Nanobody design against YtxJ

The target is YtxJ, a bacterial redox-active protein of the bacillithiol system.

Target sequence: MGLFSRNKSKPEAKPIKVWNELSSIEQLNELVVAAQDKPVVIFKHSTRCGISSMAWNSFRNNWTSEDTLADVYVLDLLNHRDVSNEITEVTGVYHQSPQAIVLKGAEVIYEATHSGIDARQIESILRKR

Starting nanobody (VHH) sequence: QVKLEESGGGLVQAGRSLRLSCAASEHTDSLSAMGWFRQAPGKERESVAVIDLRTGSASYADSVKGRFTISRDNAKKTLYLQMNSLKPEDTAVYYCAAQPYEDPDLDSWGQGTQVTVSS

A model of the two together, with the target as the first chain:
């Protein structure tokens, strides 16, 4: 089976990270349990908010670690408000958008909003623990 | 609903400076974040700068880092964008946006102010 070679176009893409989608309360409950063994990063993102999009783009551009450091999830807030509400209930962290929350064990070890979200700082915290 | 009104745009020669203002109808304590965005003719709207109003932390698009500064004056309910070393590619309509603290999932927008940078 020969596939004819493509390719004169040159992609300008950064390496694509695989981001997990968080889309249900059941999944959130599993993540909270899994955080006992491996840190979980939850990025709460409003897809129709320009301020949220700037933060999400900055986070993605600056996150250099492989998925062995933490499991990274993005929550589409506008389509999963029930999950967003449940995050507040299980973590005690007041809702903001955009917001990054890092779980390890039973503990929230990082929370930040908007321009305070710093992927490098999260990676640094996770490497020390 | 917060009302936002931009001002300070105009025609300016490349290499010069402008300062944009955004007057908000509400005190910034009711807002969680504010930002500046721009849209050039035939292009998608892009983010320029955002400030977190709780912490004062700011972030910038790569294309404006080192040239633009976002700031606020709480007493005047005003957001600023200082634009230095302007280039023709900075030509756009500039919009102010804000997120309410109580409902941060969506943002409110002003009508925009035109900035035109000539060579």
């Amino acid at each position: 089976m020969g596939l004819f070679s493509r390719n004169k176009s040159k992609p300008e893409a950064k390496p694509i990270k695989v981001w997990n989608e968080l889309s249900s309360i059941e999944q959130l409950n599993e993540l909270v349990v899994a955080a006992q063994d491996k840190p979980v990063v939850i990025f709460k993102h409003s897809t129709r908010c320009g301020i949220s999009s700037m933060a999400w783009n900055s986070f993605r551009n600056n996150w250099t670690s492989e998925d062995t450091l933490a499991d990274v999830y993005v929550l589409d807030l506008l389509n999963h408000r029930d999950v967003s509400n449940e995050i507040t209930e299980v973590t005690g962290v007041y809702h903001q958008s955009p917001q990054a929350i890092v779980l390890k064990g039973a503990e929230v070890i990082y929370e930040a909003t908007h321009s305070g979200i710093d992927a490098r700082q999260i990676e640094s915290i996770l490497r020390k623990r | 609903q917060v009302k936002l009104e931009e001002s300070g745009g105009g025609l300016v020669q490349a290499g010069r400076s402008l300062r944009l203002s955004c007057a908000a109808s509400e005190h910034t304590d009711s807002l969680s974040a504010m930002g500046w965005f721009r849209q050039a003719p035939g292009k998608e709207r892009e983010s320029v700068a955002v400030i977190d109003l709780r912490t004062g932390s700011a972030s910038y698009a790569d294309s404006v880092k080192g040239r633009f500064t976002i700031s606020r004056d709480n007493a005047k309910k005003t957001l600023y964008l200082q634009m230095n070393s302007l280039k023709p590619e900075d030509t756009a309509v500039y919009y102010c946006a804000a997120q309410p603290y109580e409902d941060p999932d969506l943002d409110s927008w002003g009508q925009g102010t035109q900035v035109t940078v000539s060579s």

The site combines a helical face (G50, I51, M54, S58), loops around C49, Y94–S97 and H114–G116, and a helical patch at L77, L78 and R81. The starting nanobody sets CDR2 against T113–S115, framework residues against the helical face, and CDR3 across the rest.

All structures and changes in binding here come from computation, with no measurement to confirm them. Numbering is sequential along each chain, with no antibody scheme applied. Each step makes replacements in the nanobody and is compared with the reference, the best design so far.

1. D107→N is predicted to bind worse. In the reference, this CDR3 aspartate rests on target C49 and hydrogen-bonds to the backbone of G50, where a helix begins. The variant has no reliable pose, but negative charge generally suits the start of a helix, and the neutral amide may give up that advantage.

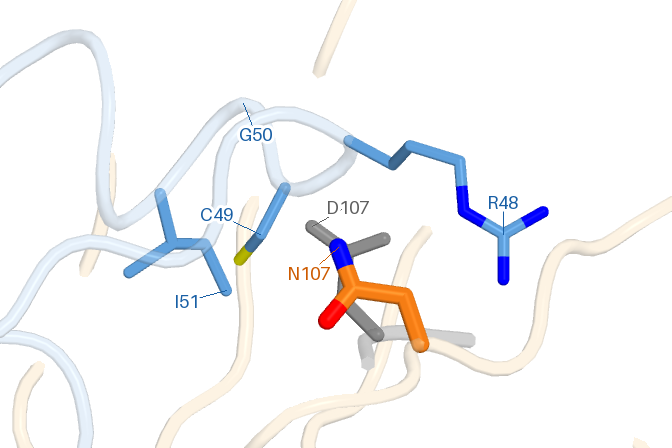
D107→N near target C49, G50 and I51, with the old side chain gray, the new one orange and target residues blue. The close-ups each come from a single predicted structure, whose polar contacts are dashed; the description keeps to bonds found in a majority of the models.

2. P104→D + L106→S leaves the modelled interaction about the same, and the reference stays. D104 keeps the proline's contact with target S97 and adds a salt bridge to R81 and hydrogen bonds to S46 and H95, partners that binder D105 already has in the reference. S106 only grazes C49, whereas leucine lies against R48 and L78. Polar gains may be offsetting lost packing.

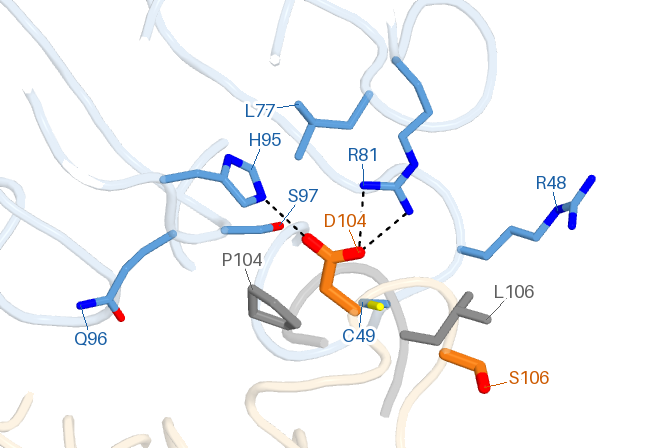
P104→D + L106→S with target R48, C49, R81, H95 and S97.

3. D52→Y is expected to be a much weaker binder. This CDR2 aspartate hydrogen-bonds to target T113 and H114, and its backbone to S115. No dependable pose emerges with tyrosine, whose ring is probably too large for this close polar fit.

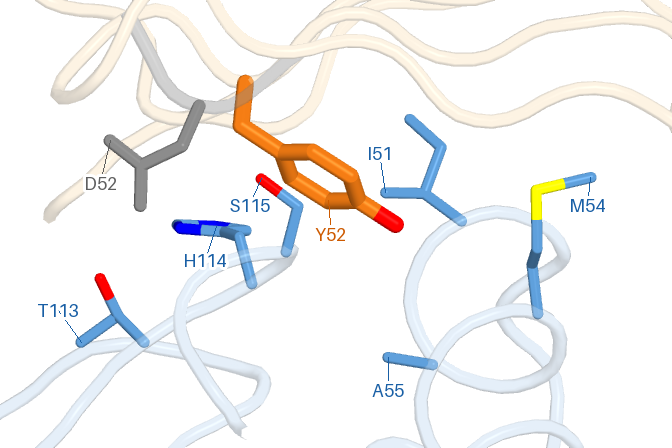
D52→Y beside target T113, H114 and S115.

4. With Q99→R, the modelled interface deteriorates sharply. The CDR3 glutamine hydrogen-bonds to target H114 and the S97 backbone. The variant cannot be placed with confidence; a long, charged side chain may be hard to accommodate so near hydrophobic target I51.

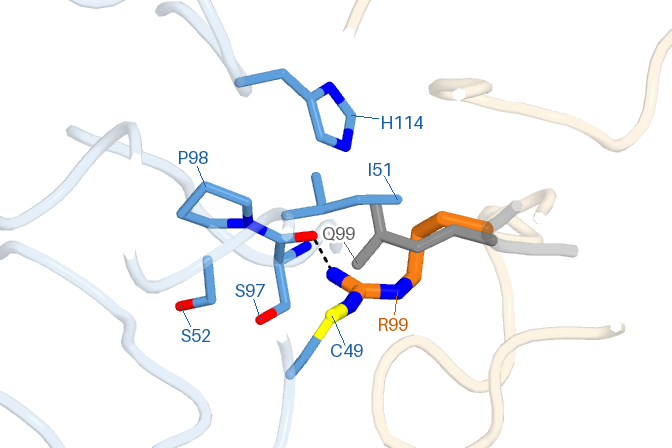
Q99→R among target I51, S97 and H114.

5. S59→L is predicted to bind far better and becomes the reference. The CDR2 serine touches only target S115, while leucine also reaches M54 and S58. Covering the methionine with a hydrophobic side chain plausibly explains the gain. Binder Y101 also acquires a backbone hydrogen bond to target Q96.

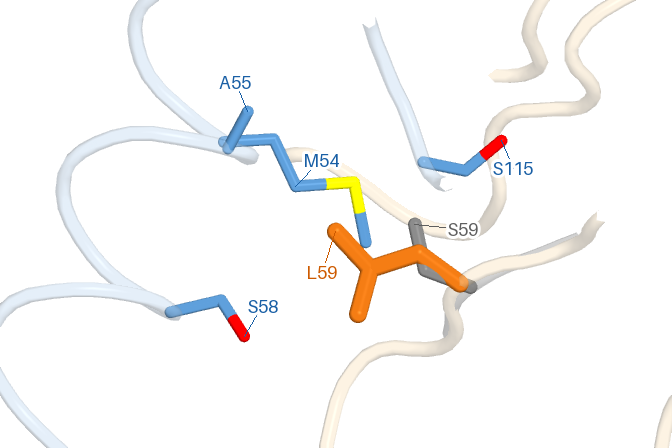
S59→L with target M54, S58 and S115.

6. G35→S makes the modelled interaction much weaker. Serine at this CDR1 position presses on target I51, which glycine scarcely reaches. Binder S47 gains a hydrogen bond to the target G50 backbone, but binder Q99 loses its packing on C49 and I51, and binder S57 a bond to S115. Even a small side chain seems to disturb the fit here.

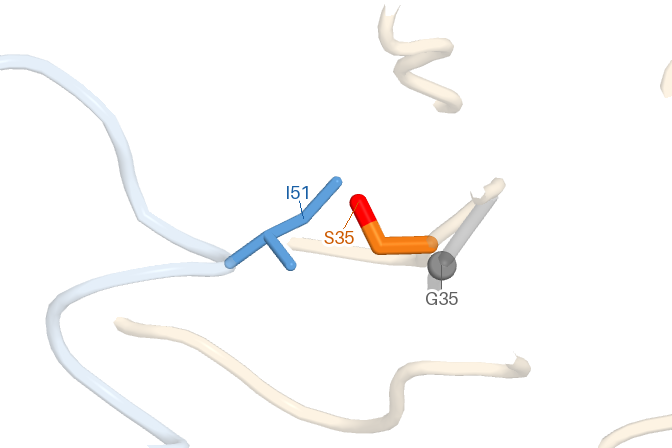
G35→S next to target I51.

7. D52→N + S57→T is expected to be a weaker binder. N52 still bonds to target T113 and S115, but lacks the aspartate's hydrogen bond to H114. T57 lies against S115 and G116 and gives up the serine's side-chain bond. Lost charge or added bulk could be responsible, and the pair does not separate them.

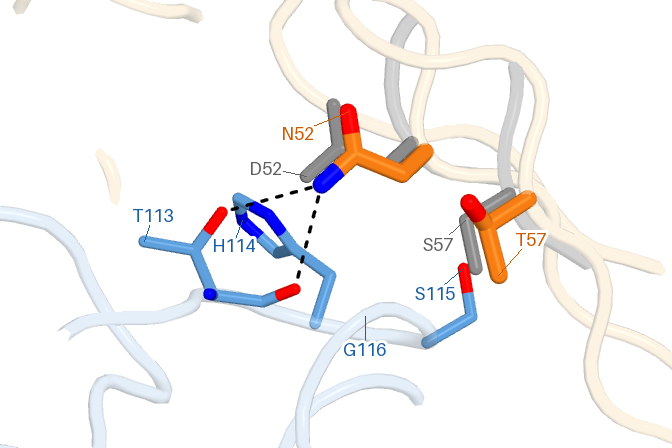
D52→N + S57→T along target T113–G116.

8. The modelled interface deteriorates with I51→L + Y101→I. Binder position 51 hardly meets target S115 with either residue. In CDR3, Y101 lies against target Y94 and Q96 and forms a backbone bond to Q96, whereas isoleucine just brushes Y94. Losing the ring is the likelier cause, though it is not tested alone.

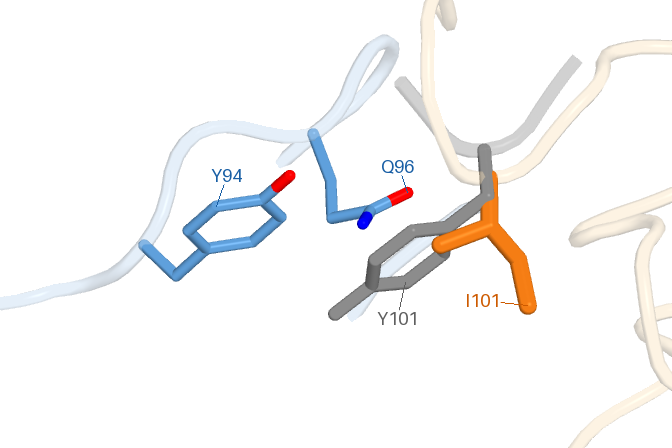
Y101→I with target Y94 and Q96.

9. D52→L + R54→A is predicted to bind far worse, and its pose is uncertain. Leucine cannot supply the aspartate's side-chain hydrogen bonds to target T113 and H114. Binder R54 has no stable target contact in the reference, so suspicion falls mainly on position 52.

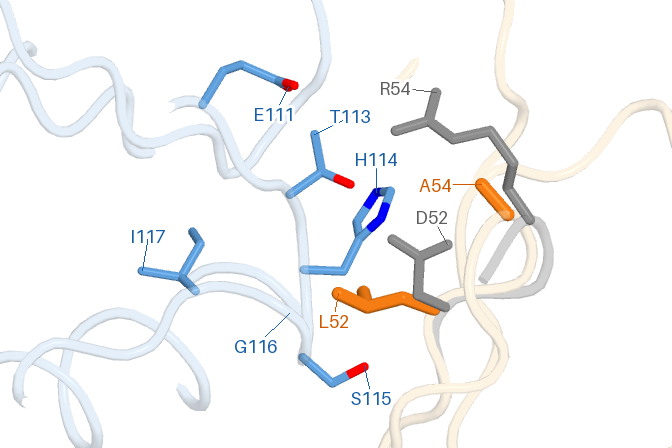
D52→L + R54→A laid onto the earlier design's pose, near target E111 and T113–I117.

10. For S32→D + D105→T, the modelled interaction gets much weaker. In the reference, CDR1 S32 hydrogen-bonds to target Q96, while CDR3 D105 pairs with R81, bonds to H95 and lies against L77 and L78. The variant has no trustworthy pose. Threonine may be too short or lack a needed charge, but the new aspartate could also be at fault.

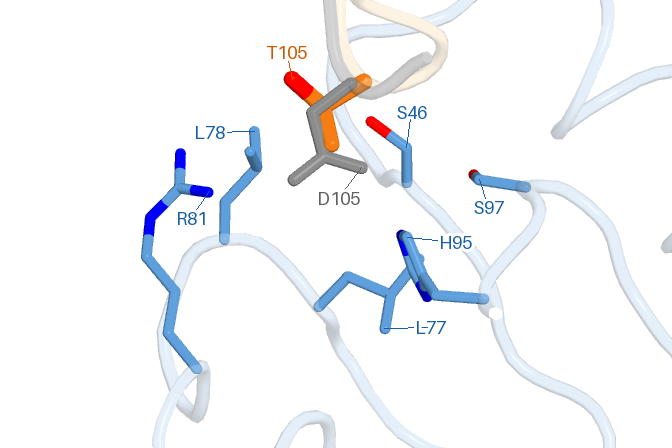
D105→T near target L77, L78, R81 and H95.

11. L59→T + D107→F is expected to be a much weaker binder, with no convincing pose. Threonine offers less hydrophobic reach toward target M54, and phenylalanine replaces the acid beside C49 with a bulky ring. Either could account for the decline.

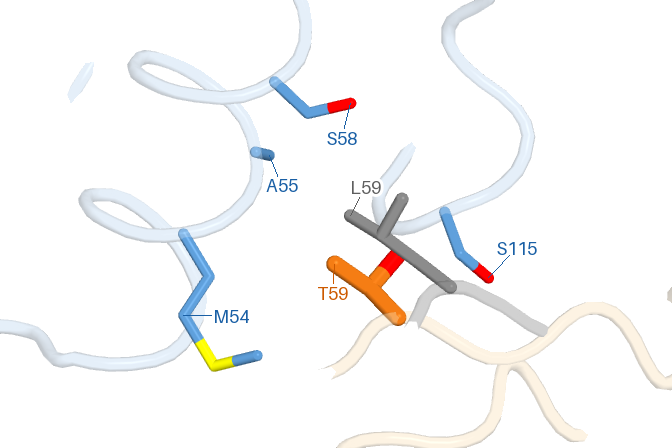
L59→T with target M54, S58 and S115.

12. V50→Y is predicted to bind far worse. This CDR2 valine nestles against target I51 and M54. The variant's placement is unresolved, and the simplest inference is that tyrosine overfills the space.

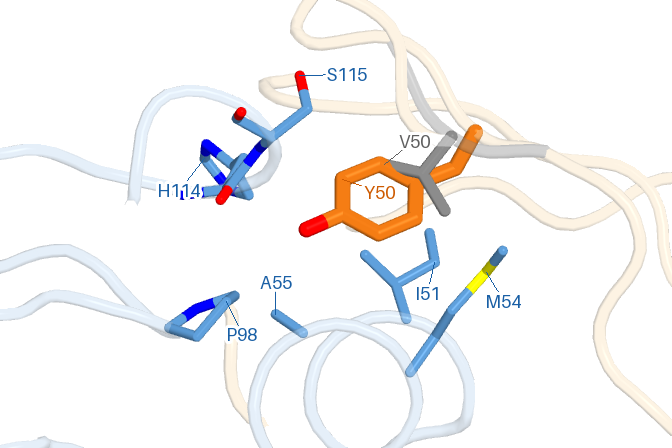
V50→Y beside target I51 and M54.

13. With D107→E the modelled interface improves, and the replacement is carried forward. In the current reference, aspartate only rests on target C49. Glutamate keeps that contact and hydrogen-bonds to the backbone of G50 and I51. Its extra methylene apparently brings the charge within better reach of the helix's first turn, consistent with the predicted cost of asparagine in step 1.

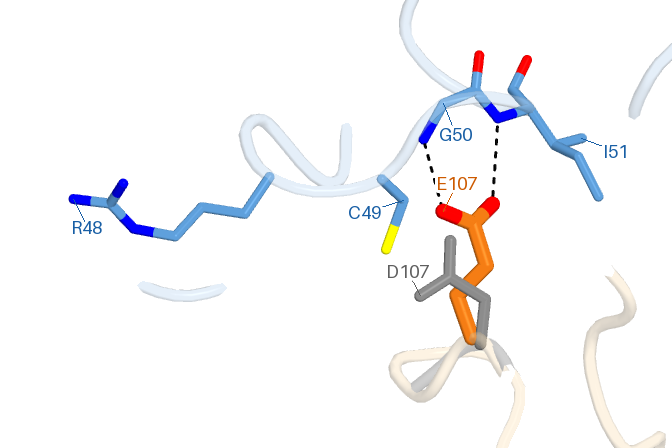
D107→E at target C49, G50 and I51.

14. S57→A + D105→E is expected to be a stronger binder, and both enter the reference. Alanine preserves the backbone hydrogen bond to target S115. E105 keeps the H95 bond and packs against L77 and L78, but loses the salt bridge to R81, which therefore looks dispensable. Binder P104 gains contact with target S97. The contacts do not show which replacement helps.

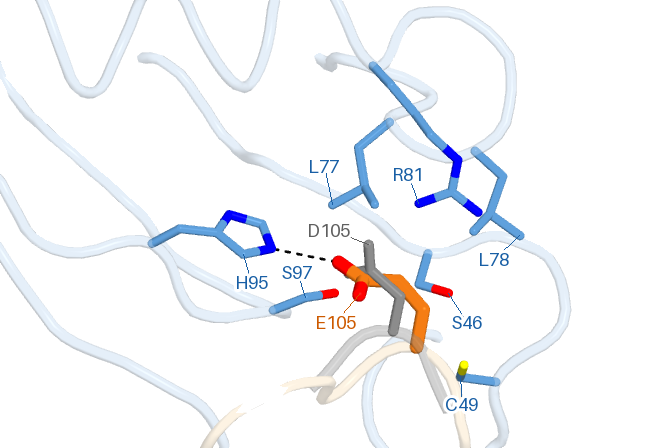
D105→E among target L77, L78, R81 and H95.

15. L59→M is predicted to bind about as well, so leucine stays. Methionine retains target M54, S58 and S115 and extends to A55. The added contact brings no evident benefit, perhaps because leucine already covers the useful surface.

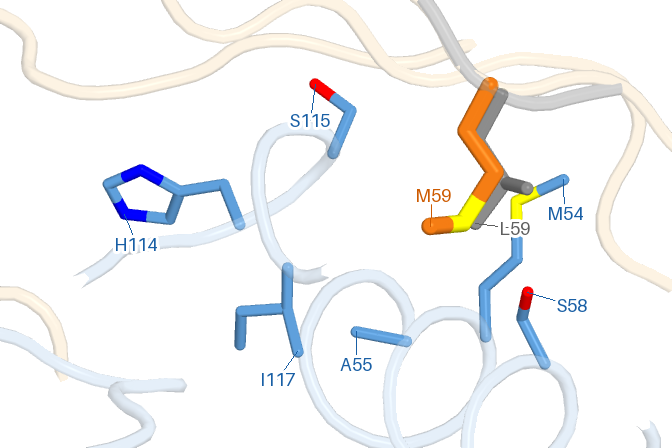
L59→M with target M54, A55, S58 and S115.

16. The modelled interaction gets much weaker with L59→Y + Y101→H. Y59 meets the same target residues as leucine. H101 only skims target Q96, losing the Y94 packing and the backbone bond, and binder S32 and P104 also lose contact with Q96. As in step 8, this points toward position 101, although a cost from Y59 cannot be excluded.

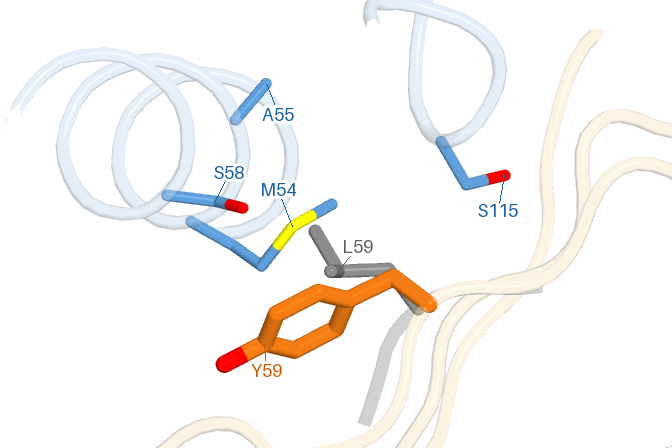
L59→Y with target M54, S58 and S115.

17. A58→V + Q99→I is predicted to bind better and becomes the reference. Binder position 58 remains at the fringe of target S115. I99 gives up the glutamine's hydrogen bond to H114 but still packs on target I51. A compact hydrophobic residue may suit that neighbor better than glutamine or arginine, though V58 could contribute.

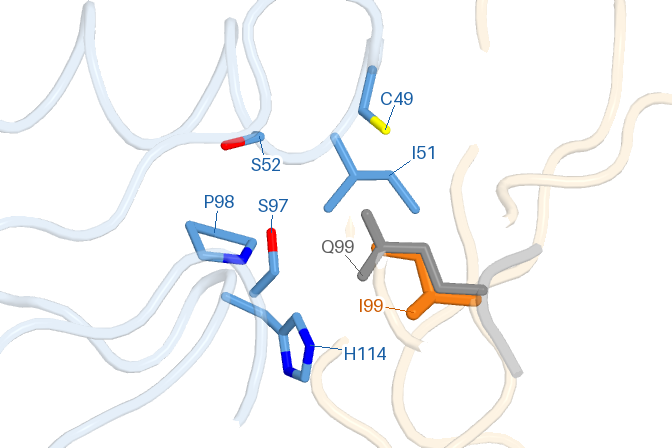
Q99→I among target C49, I51 and H114.

18. L59→F leaves the modelled interface about as good, and leucine is retained. The ring contacts target M54 but not S58 or S115, while binder V50 gains a backbone hydrogen bond to S115. Covering M54 may be this position's main job.

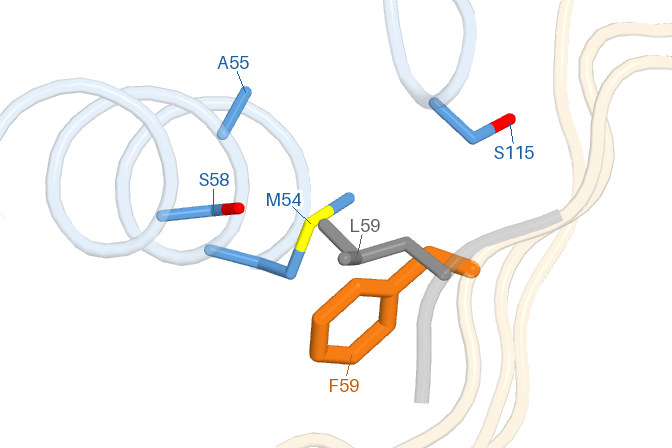
L59→F with target M54, S58 and S115.

The best design overall is that of step 17, carrying S57→A + A58→V + S59→L + Q99→I + D105→E + D107→E. It has a confidently modelled interface and is expected to be a much stronger binder than the start.

Final sequence: QVKLEESGGGLVQAGRSLRLSCAASEHTDSLSAMGWFRQAPGKERESVAVIDLRTGAVLYADSVKGRFTISRDNAKKTLYLQMNSLKPEDTAVYYCAAIPYEDPELESWGQGTQVTVSS

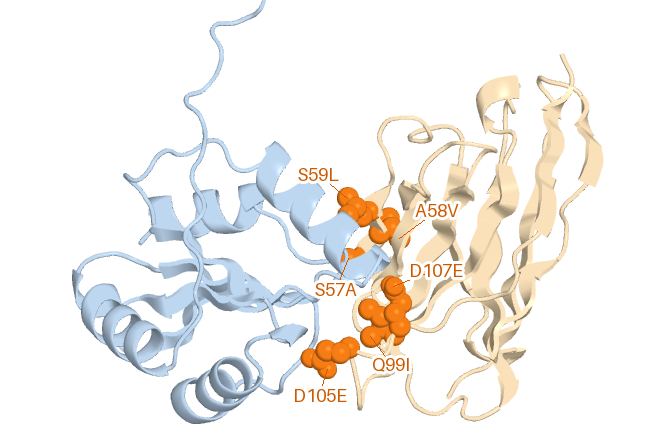
The final complex, with the target pale blue, the binder pale orange and side chains that differ from the start as orange spheres.

The predictions favor close hydrophobic cover of target I51 and M54, supplied by binder F37, V50, I99 and L59. At position 59, methionine and phenylalanine serve about as well as leucine. They also favor polar anchors on the binder: D52 against target T113–S115, E107 at the G50–I51 backbone, and E105 at H95. In the final model, binder R54 adds a salt bridge to target E111. Binder Y101 is best kept against target Y94 and Q96, since each variant replacing it is predicted to bind worse, albeit alongside another change.

The predictions argue against adding a side chain at binder position 35, tyrosine at 50 or 52, arginine at 99, and removing the acid at 52, 105 or 107. The evidence on the acids at 52 and 105 rests largely on paired replacements.